# Side-chain changes in a helical minibinder against a Sphingomonas protein

The site on this target, a sequence annotated as aspartate carbamoyltransferase from Sphingomonas sp. 28-62-11, poses a mixed chemical problem. Its strands expose small polar and aliphatic side chains, bordered by lysines and arginines, so a binder must cover a modestly hydrophobic surface while accommodating positive charge. All structures and binding effects described here are computed, not measured.

Target sequence: MGFDLDRTLHTFAPKRDGGVLTVTSRDGDARQVESVRGHLEYQAKAFSGGDWANPVQIHGADMPGLAELMAARGKLTVTYRPIARGGKITFVTANTKINAALHQWFEAQNSDHGKHAGH

Starting design, 63 residues: QSIFEMDPYDVIYIFQKRMRKGLSKKEKKKMLKELREYFKINYSNLDDDEKDLLIDLIEEIER

Co-folded model of the target and the binder:
Amino acid sequence: MGFDLDRTLHTFAPKRDGGVLTVTSRDGDARQVESVRGHLEYQAKAFSGGDWANPVQIHGADMPGLAELMAARGKLTVTYRPIARGGKITFVTANTKINAALHQWFEAQNSDHGKHAGH
Amino acid sequence: QSIFEMDPYDVIYIFQKRMRKGLSKKEKKKMLKELREYFKINYSNLDDDEKDLLIDLIEEIER
């Protein structure tokens, strides 16, 4: 992630009943696209199983919304789909507290990503 | 190179970077106008996921 902030795009889009995380390669380099897809597929499986260790390790457990997401068990559906230049993780929940936590986490991600992209 | 001829991923990169540095109300209005025009001009050449990314960016700027 920190090795190539200028070569990838990260979009964290809140939705009515969930959200969409998209990561793409700016230049479409095939190796980068496959690396992004692999990481996102792994992350989606981890999130789907209730495992948020990677965000906790990178950002700490105090990141907004993260504690609630870790406790979401069975109330958050997480799916991965490849797209032309990377991948997309779709989060779906009918639980209003989990949805609010997801949006808080997304807002924090967008803010942190702006700081790192400024590097 | 004119923004309207640029690859959509470079356009998204540039606008996302501008937006995340902070924008005045006037700057937001100008950026939204440019981005909507880019979308209109390039619509037939964008795939569905590229369209979604541009729409998501527009929504983020509007917020």
């Amino acid at each position: 992630m920190g090795f190539d902030l200028d070569r990838t795009l990260h979009t964290f889009a809140p939705k009515r009943d969930g959200g969409v995380l998209t990561v793409t390669s700016r230049d479409g380099d095939a190796r980068q696209v496959e690396s992004v897809r692999g990481h996102l597929e792994y992350q989606a499986k981890a999130f789907s199983g209730g495992d948020w260790a990677n965000p906790v390790q990178i950002h700490g457990a105090d990141m907004p919304g993260l504690a609630e997401l870790m406790a979401a068990r069975g109330k958050l559906t997480v799916t991965y789909r490849p797209i032309a230049r990377g991948g997309k993780i779709t989060f779906v929940t009918a639980n209003t507290k989990i949805n609010a936590a997801l949006h808080q986490w997304f807002e924090a991600q967008n803010s942190d990503h702006g700081k790192h992209a400024g590097h | 190179q004119s923004i309207f001829e640029m690859d959509p991923y470079d356009v998204i990169y540039i606008f996302q970077k501008r937006m995340r540095k902070g924008l005045s109300k006037k700057e937001k209005k100008k950026m939204l106008k440019e981005l909507r025009e880019y979308f209109k001009i390039n619509y037939s050449n964008l795939d569905d996921d590229e369209k979604d990314l541009l729409i998501d960016l527009i929504e983020e700027i509007e917020r």

The binder meets the site mainly through helices 1 and 3. Residues belong to the binder unless labelled as the target's. Each mutant is built on and compared with the current lead, initially the starting design.

## 1. D10S+M19L+L53M

In helix 1, D10 forms a salt bridge with target R26, and M19 has no steady contact. L53, in helix 3, rests on target T11 and T22. With these changes applied, predicted binding is greatly reduced. No reliable bound structure emerges. Losing the salt bridge is a plausible cause, although the changes cannot be separated.

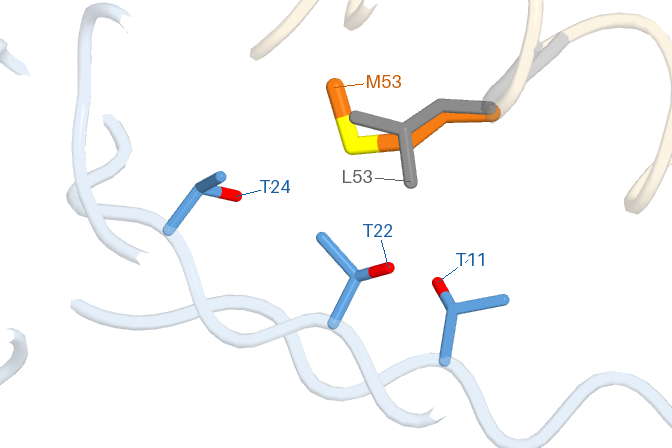
L53M near target T11, T22 and T24, overlaid on the earlier pose, with the old side chain gray, the new one orange and target residues blue. These views use one predicted model apiece and draw its polar contacts as dashes; some don't hold up in repeat predictions, and the text doesn't count them.

## 2. Q16M+K17E+E59D

Q16, in helix 1, hydrogen-bonds to the backbone of target H10. Its neighbour K17 makes no steady contact, and E59 in helix 3 grazes target K15. Modelling suggests poorer binding. The binder adopts a different pose, with M16 against target T11 and A13 and neither E17 nor D59 engaged. Methionine cannot replace the amide's hydrogen bond, which may help position the helix.

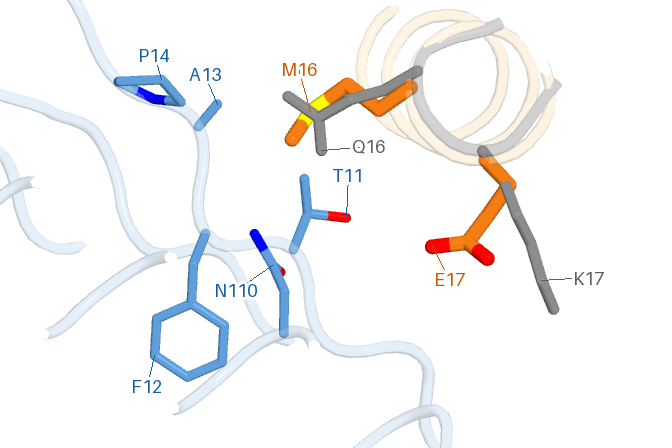
Q16M+K17E with target T11, A13 and P14, the old binder overlaid on the new pose.

## 3. E60H

E60, in helix 3, lightly brushes target N110. With E60H in place, the binder is predicted to fall far short of the current lead. H60 lies against target P14, and the terminal R63 loses its own contact with that proline. This exchange may be unfavorable, but it hardly explains so large an effect.

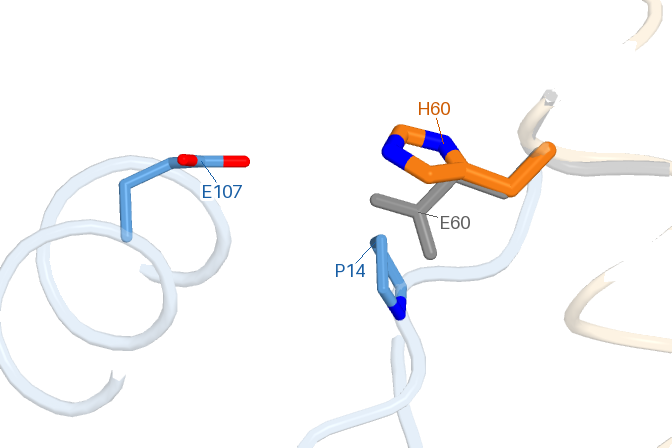
E60H with target P14 and E107, the old binder overlaid on the new pose.

## 4. Y13E+D49Y+E59D

Y13, in helix 1, lies against target L9 and R26. D49, in helix 3, pairs with target R81 and K88 and touches target I83, while E59 skims target K15. This mutant is computed to be a much weaker binder. Its placement is unresolved. Removing an aromatic ring and replacing a paired carboxylate with a bulky neutral group could each be responsible.

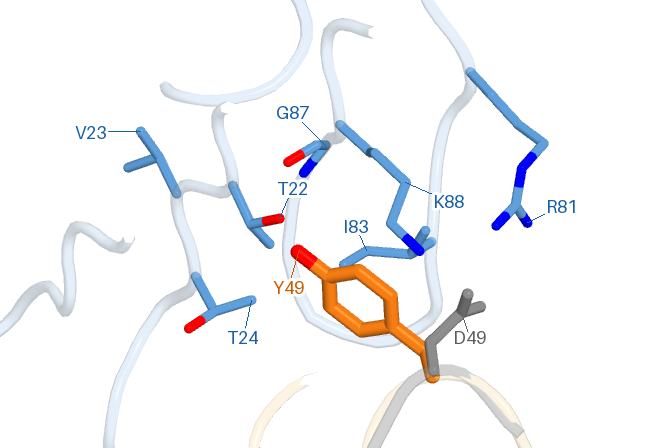
D49Y among target R81, I83 and K88, overlaid on the earlier pose.

## 5. P8V

P8, at the start of helix 1, has no steady target contact. The P8V mutant is predicted to bind more strongly and becomes the current lead. V8 makes no steady contact either, so the contacts do not explain the gain. Releasing proline's backbone constraint might help seat the neighbouring interface residues D7, Y9 and D10.

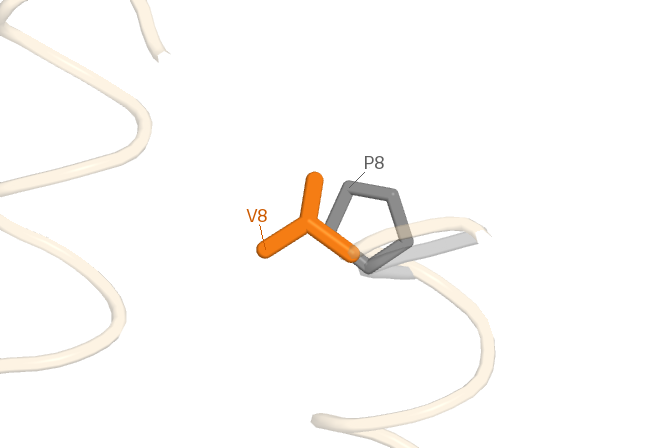
P8V, with no target residue close enough to be drawn.

## 6. D10L+D56R+E60M

D10 pairs with target R26. In helix 3, D56 touches target A13 and forms a salt bridge with target K15, while E60 grazes target N110. Relative to the current lead, these changes sharply lower predicted affinity. The model finds no dependable binding mode. Both salt bridges lose their acids, and R56 would probably repel the target lysine.

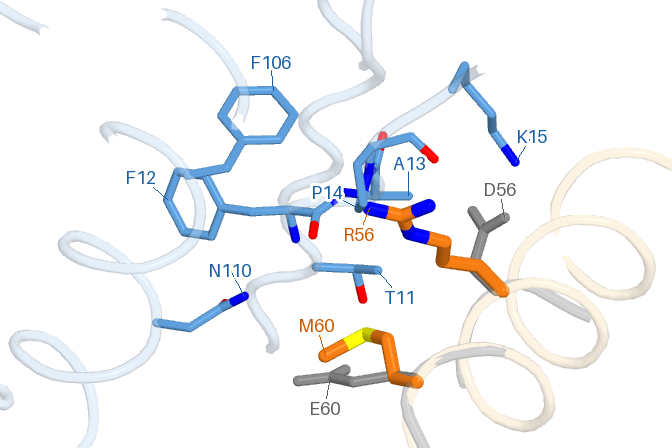
D56R+E60M near target A13, K15 and N110, overlaid on the earlier pose.

## 7. E60H

The glutamate that brushes target N110 is again replaced, now in the P8V background. Predicted binding is roughly maintained, and the current lead is kept. H60 settles against target N110, whereas in mutant 3 it met target P14. The effect of histidine therefore seems to depend on the surrounding sequence or pose.

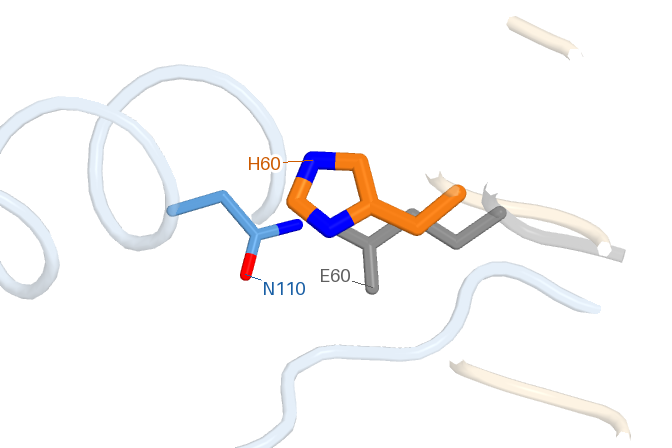
E60H beside target N110.

## 8. Y9F+I12V+E60D

In helix 1, Y9 lies against target L9, T24 and R85, and I12 also touches target L9. E60 sits marginally on target N110. The calculation suggests poorer binding. F9 and V12 keep the same partners, while D60 has none. Every change trims a side chain, so a looser fit or the missing tyrosine hydroxyl may be the cost.

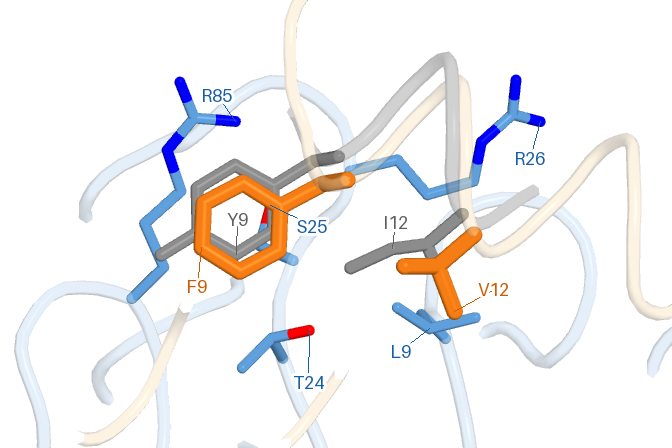
Y9F+I12V with target L9, T24 and R85.

## 9. D52E

D52, in helix 3, forms a salt bridge with target K88. With D52E in place, the binder is expected to roughly match the current lead, which is retained. The longer E52 reaches target K15 as well as K88. The added pairing may be offset by the cost of ordering a more flexible side chain.

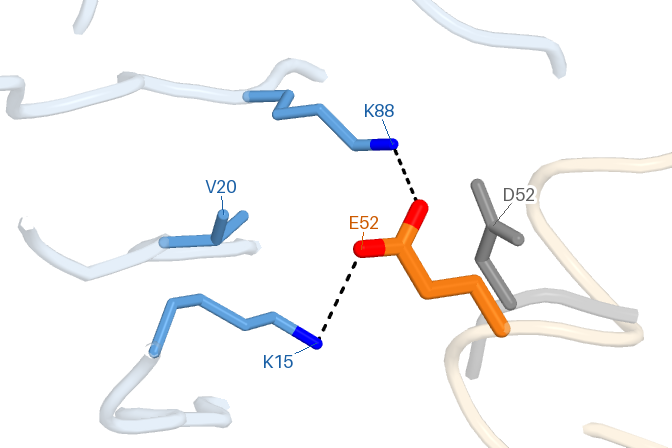
D52E with target K15, V20 and K88.

## 10. D47A

D47, in the loop before helix 3, makes only glancing contact with target A84. D47A is predicted to be a weaker binder. A47 has no steady partner. So slight a lost contact explains little; the aspartate may instead support the loop or complement the site's positive charge.

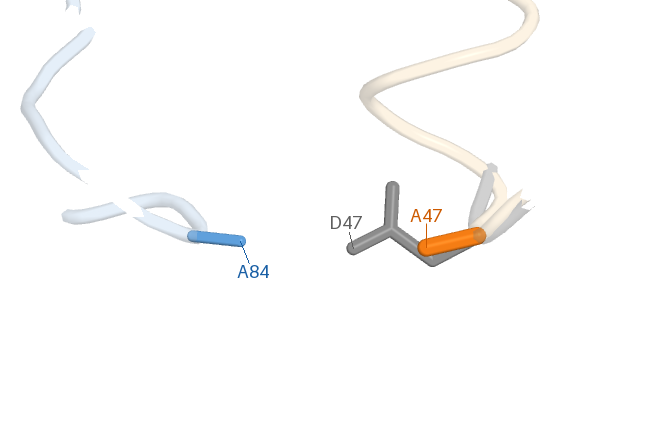
D47A near target A84.

## 11. D52E+L53M+E60H

All three positions lie in helix 3. D52 pairs with target K88, L53 now rests on target T22, and E60 grazes target N110. This mutant is modelled to bind more strongly and becomes the current lead, carrying these changes alongside P8V.

E52 bridges target K15 and K88, H60 lies against target N110, and M53 lightly touches target L9, T11, T22 and T24. D52E and E60H are each about neutral on the same background, so the gain may come from methionine's flexible reach across the strands or from the combination. L53M is not tested alone and also occurs in the unfavorable mutant 1.

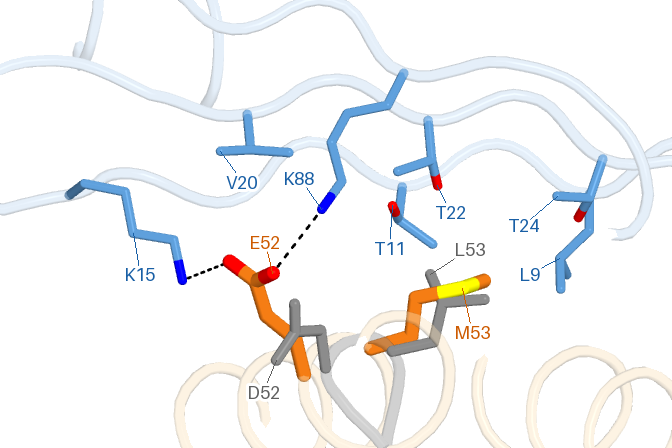
D52E+L53M with target L9, T11, K15, T22, T24 and K88.

## 12. Y13F+R20E+E52G

Y13 covers target L9 and R26, R20 in helix 1 touches target G114, and E52 pairs with target K15 and K88. Against the current lead, predicted affinity drops steeply. No trustworthy complex is obtained. Glycine removes the salt bridges and may destabilize helix 3, though the lost hydroxyl and the charge reversal could also contribute.

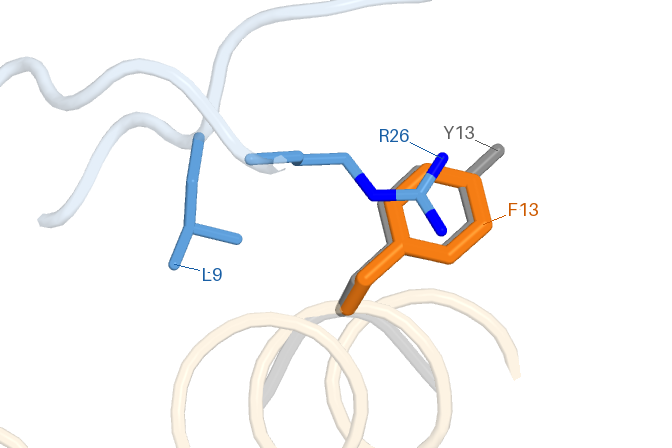
Y13F near target L9 and R26, overlaid on the earlier pose.

## 13. D10T+F39L+H60Q

D10 pairs with target R26, F39 in helix 2 has no steady target contact, and H60 rests on target N110. With these changes applied, computed binding is greatly reduced. The binder's position becomes uncertain. Serine, leucine and threonine at position 10 all accompany large losses, consistent with a need for the acid, although none is tested alone.

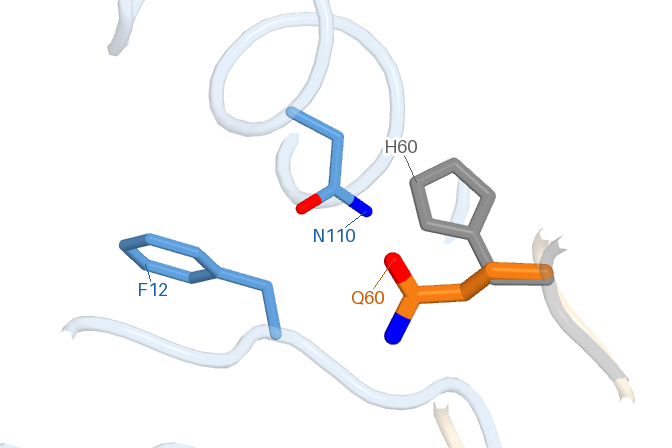
H60Q near target F12 and N110, overlaid on the earlier pose.

## 14. E52A

E52 links helix 3 to target K15 and K88. Modelling E52A suggests far poorer binding. No convincing docked arrangement remains. Because alanine suits helices, the missing carboxylate is the likelier cause. This agrees with the tolerance of both aspartate and glutamate here and with the result for the glycine-containing mutant 12.

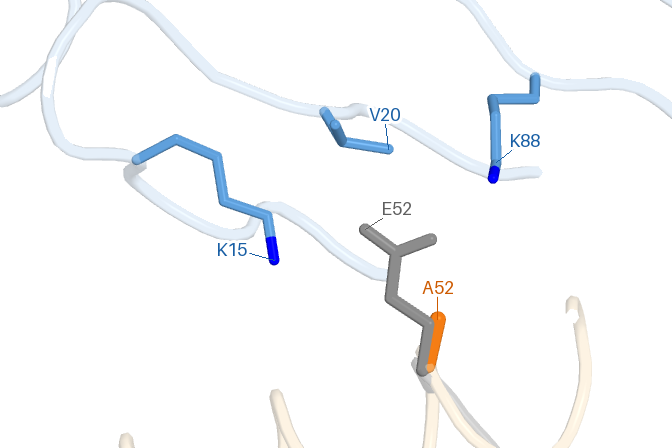
E52A near target K15, V20 and K88, overlaid on the earlier pose.

## 15. D7F

D7, in the loop before helix 1, forms a salt bridge with target R85. With D7F in place, the binder is predicted to underperform the current lead by a wide margin. Its binding mode is undefined. Phenylalanine cannot supply the charge pairing and may also crowd the target's loops.

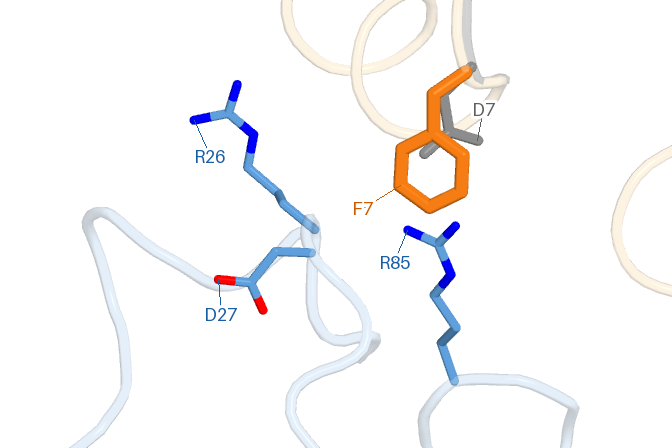
D7F near target R26, D27 and R85, overlaid on the earlier pose.

## 16. D49E

D49 pairs with target R81 and K88 while touching target I83. D49E is computed to be a much weaker binder. The model cannot place it reliably. Since charge is preserved, the extra methylene probably misplaces the carboxylate. A need for a short acid would also fit the tyrosine-containing mutant 4.

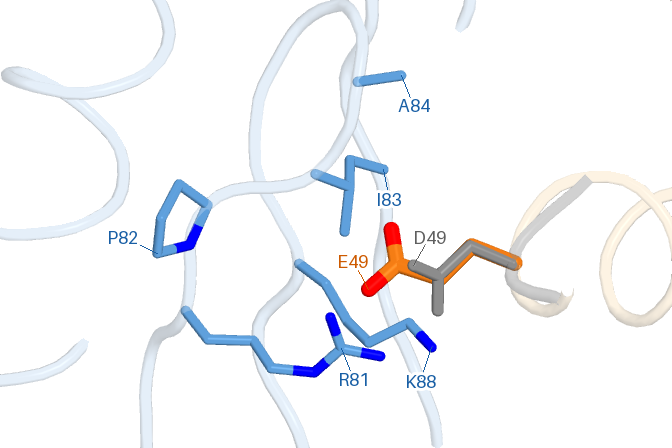
D49E near target R81, I83 and K88, overlaid on the earlier pose.

## What the target asks of a binder

The best design overall is mutant 11, which carries P8V+D52E+L53M+E60H. It is predicted to bind better than the starting design, with a confidently modelled interface.

Final design: QSIFEMDVYDVIYIFQKRMRKGLSKKEKKKMLKELREYFKINYSNLDDDEKEMLIDLIEHIER

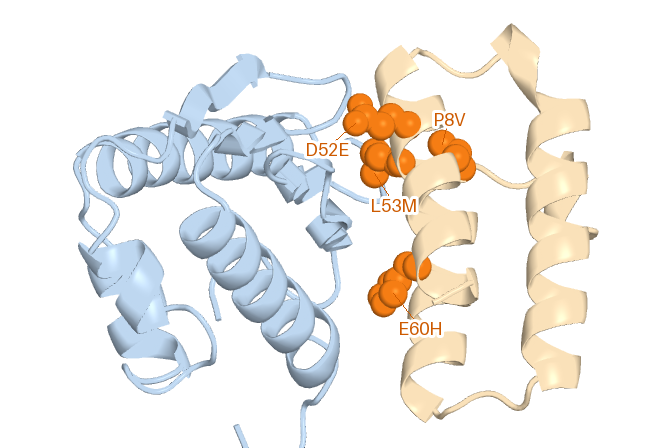
The final complex, with the target pale blue, the binder pale orange and side chains that differ from the start as orange spheres.

The predictions favor acids facing the target's basic residues. Single changes support D7 opposite target R85, specifically aspartate at position 49 opposite target R81 and K88, and either acid at position 52 opposite target K88. They also favor keeping D47 in its loop. Evidence for D10 opposite target R26 and D56 opposite target K15 comes only from combined changes.

Between these charges, the models favor full-sized side chains at Y9, I12 and Y13 over target L9, and an amide at Q16 for the backbone of target H10, again on the evidence of combined changes. Valine is preferred to proline at position 8. M53 and H60 are favored in combination with E52, while R20 and R63 make peripheral contacts with target G114 and P14. The predictions argue against neutralizing or reversing the paired acids, lengthening D49, and trimming several interface side chains at once.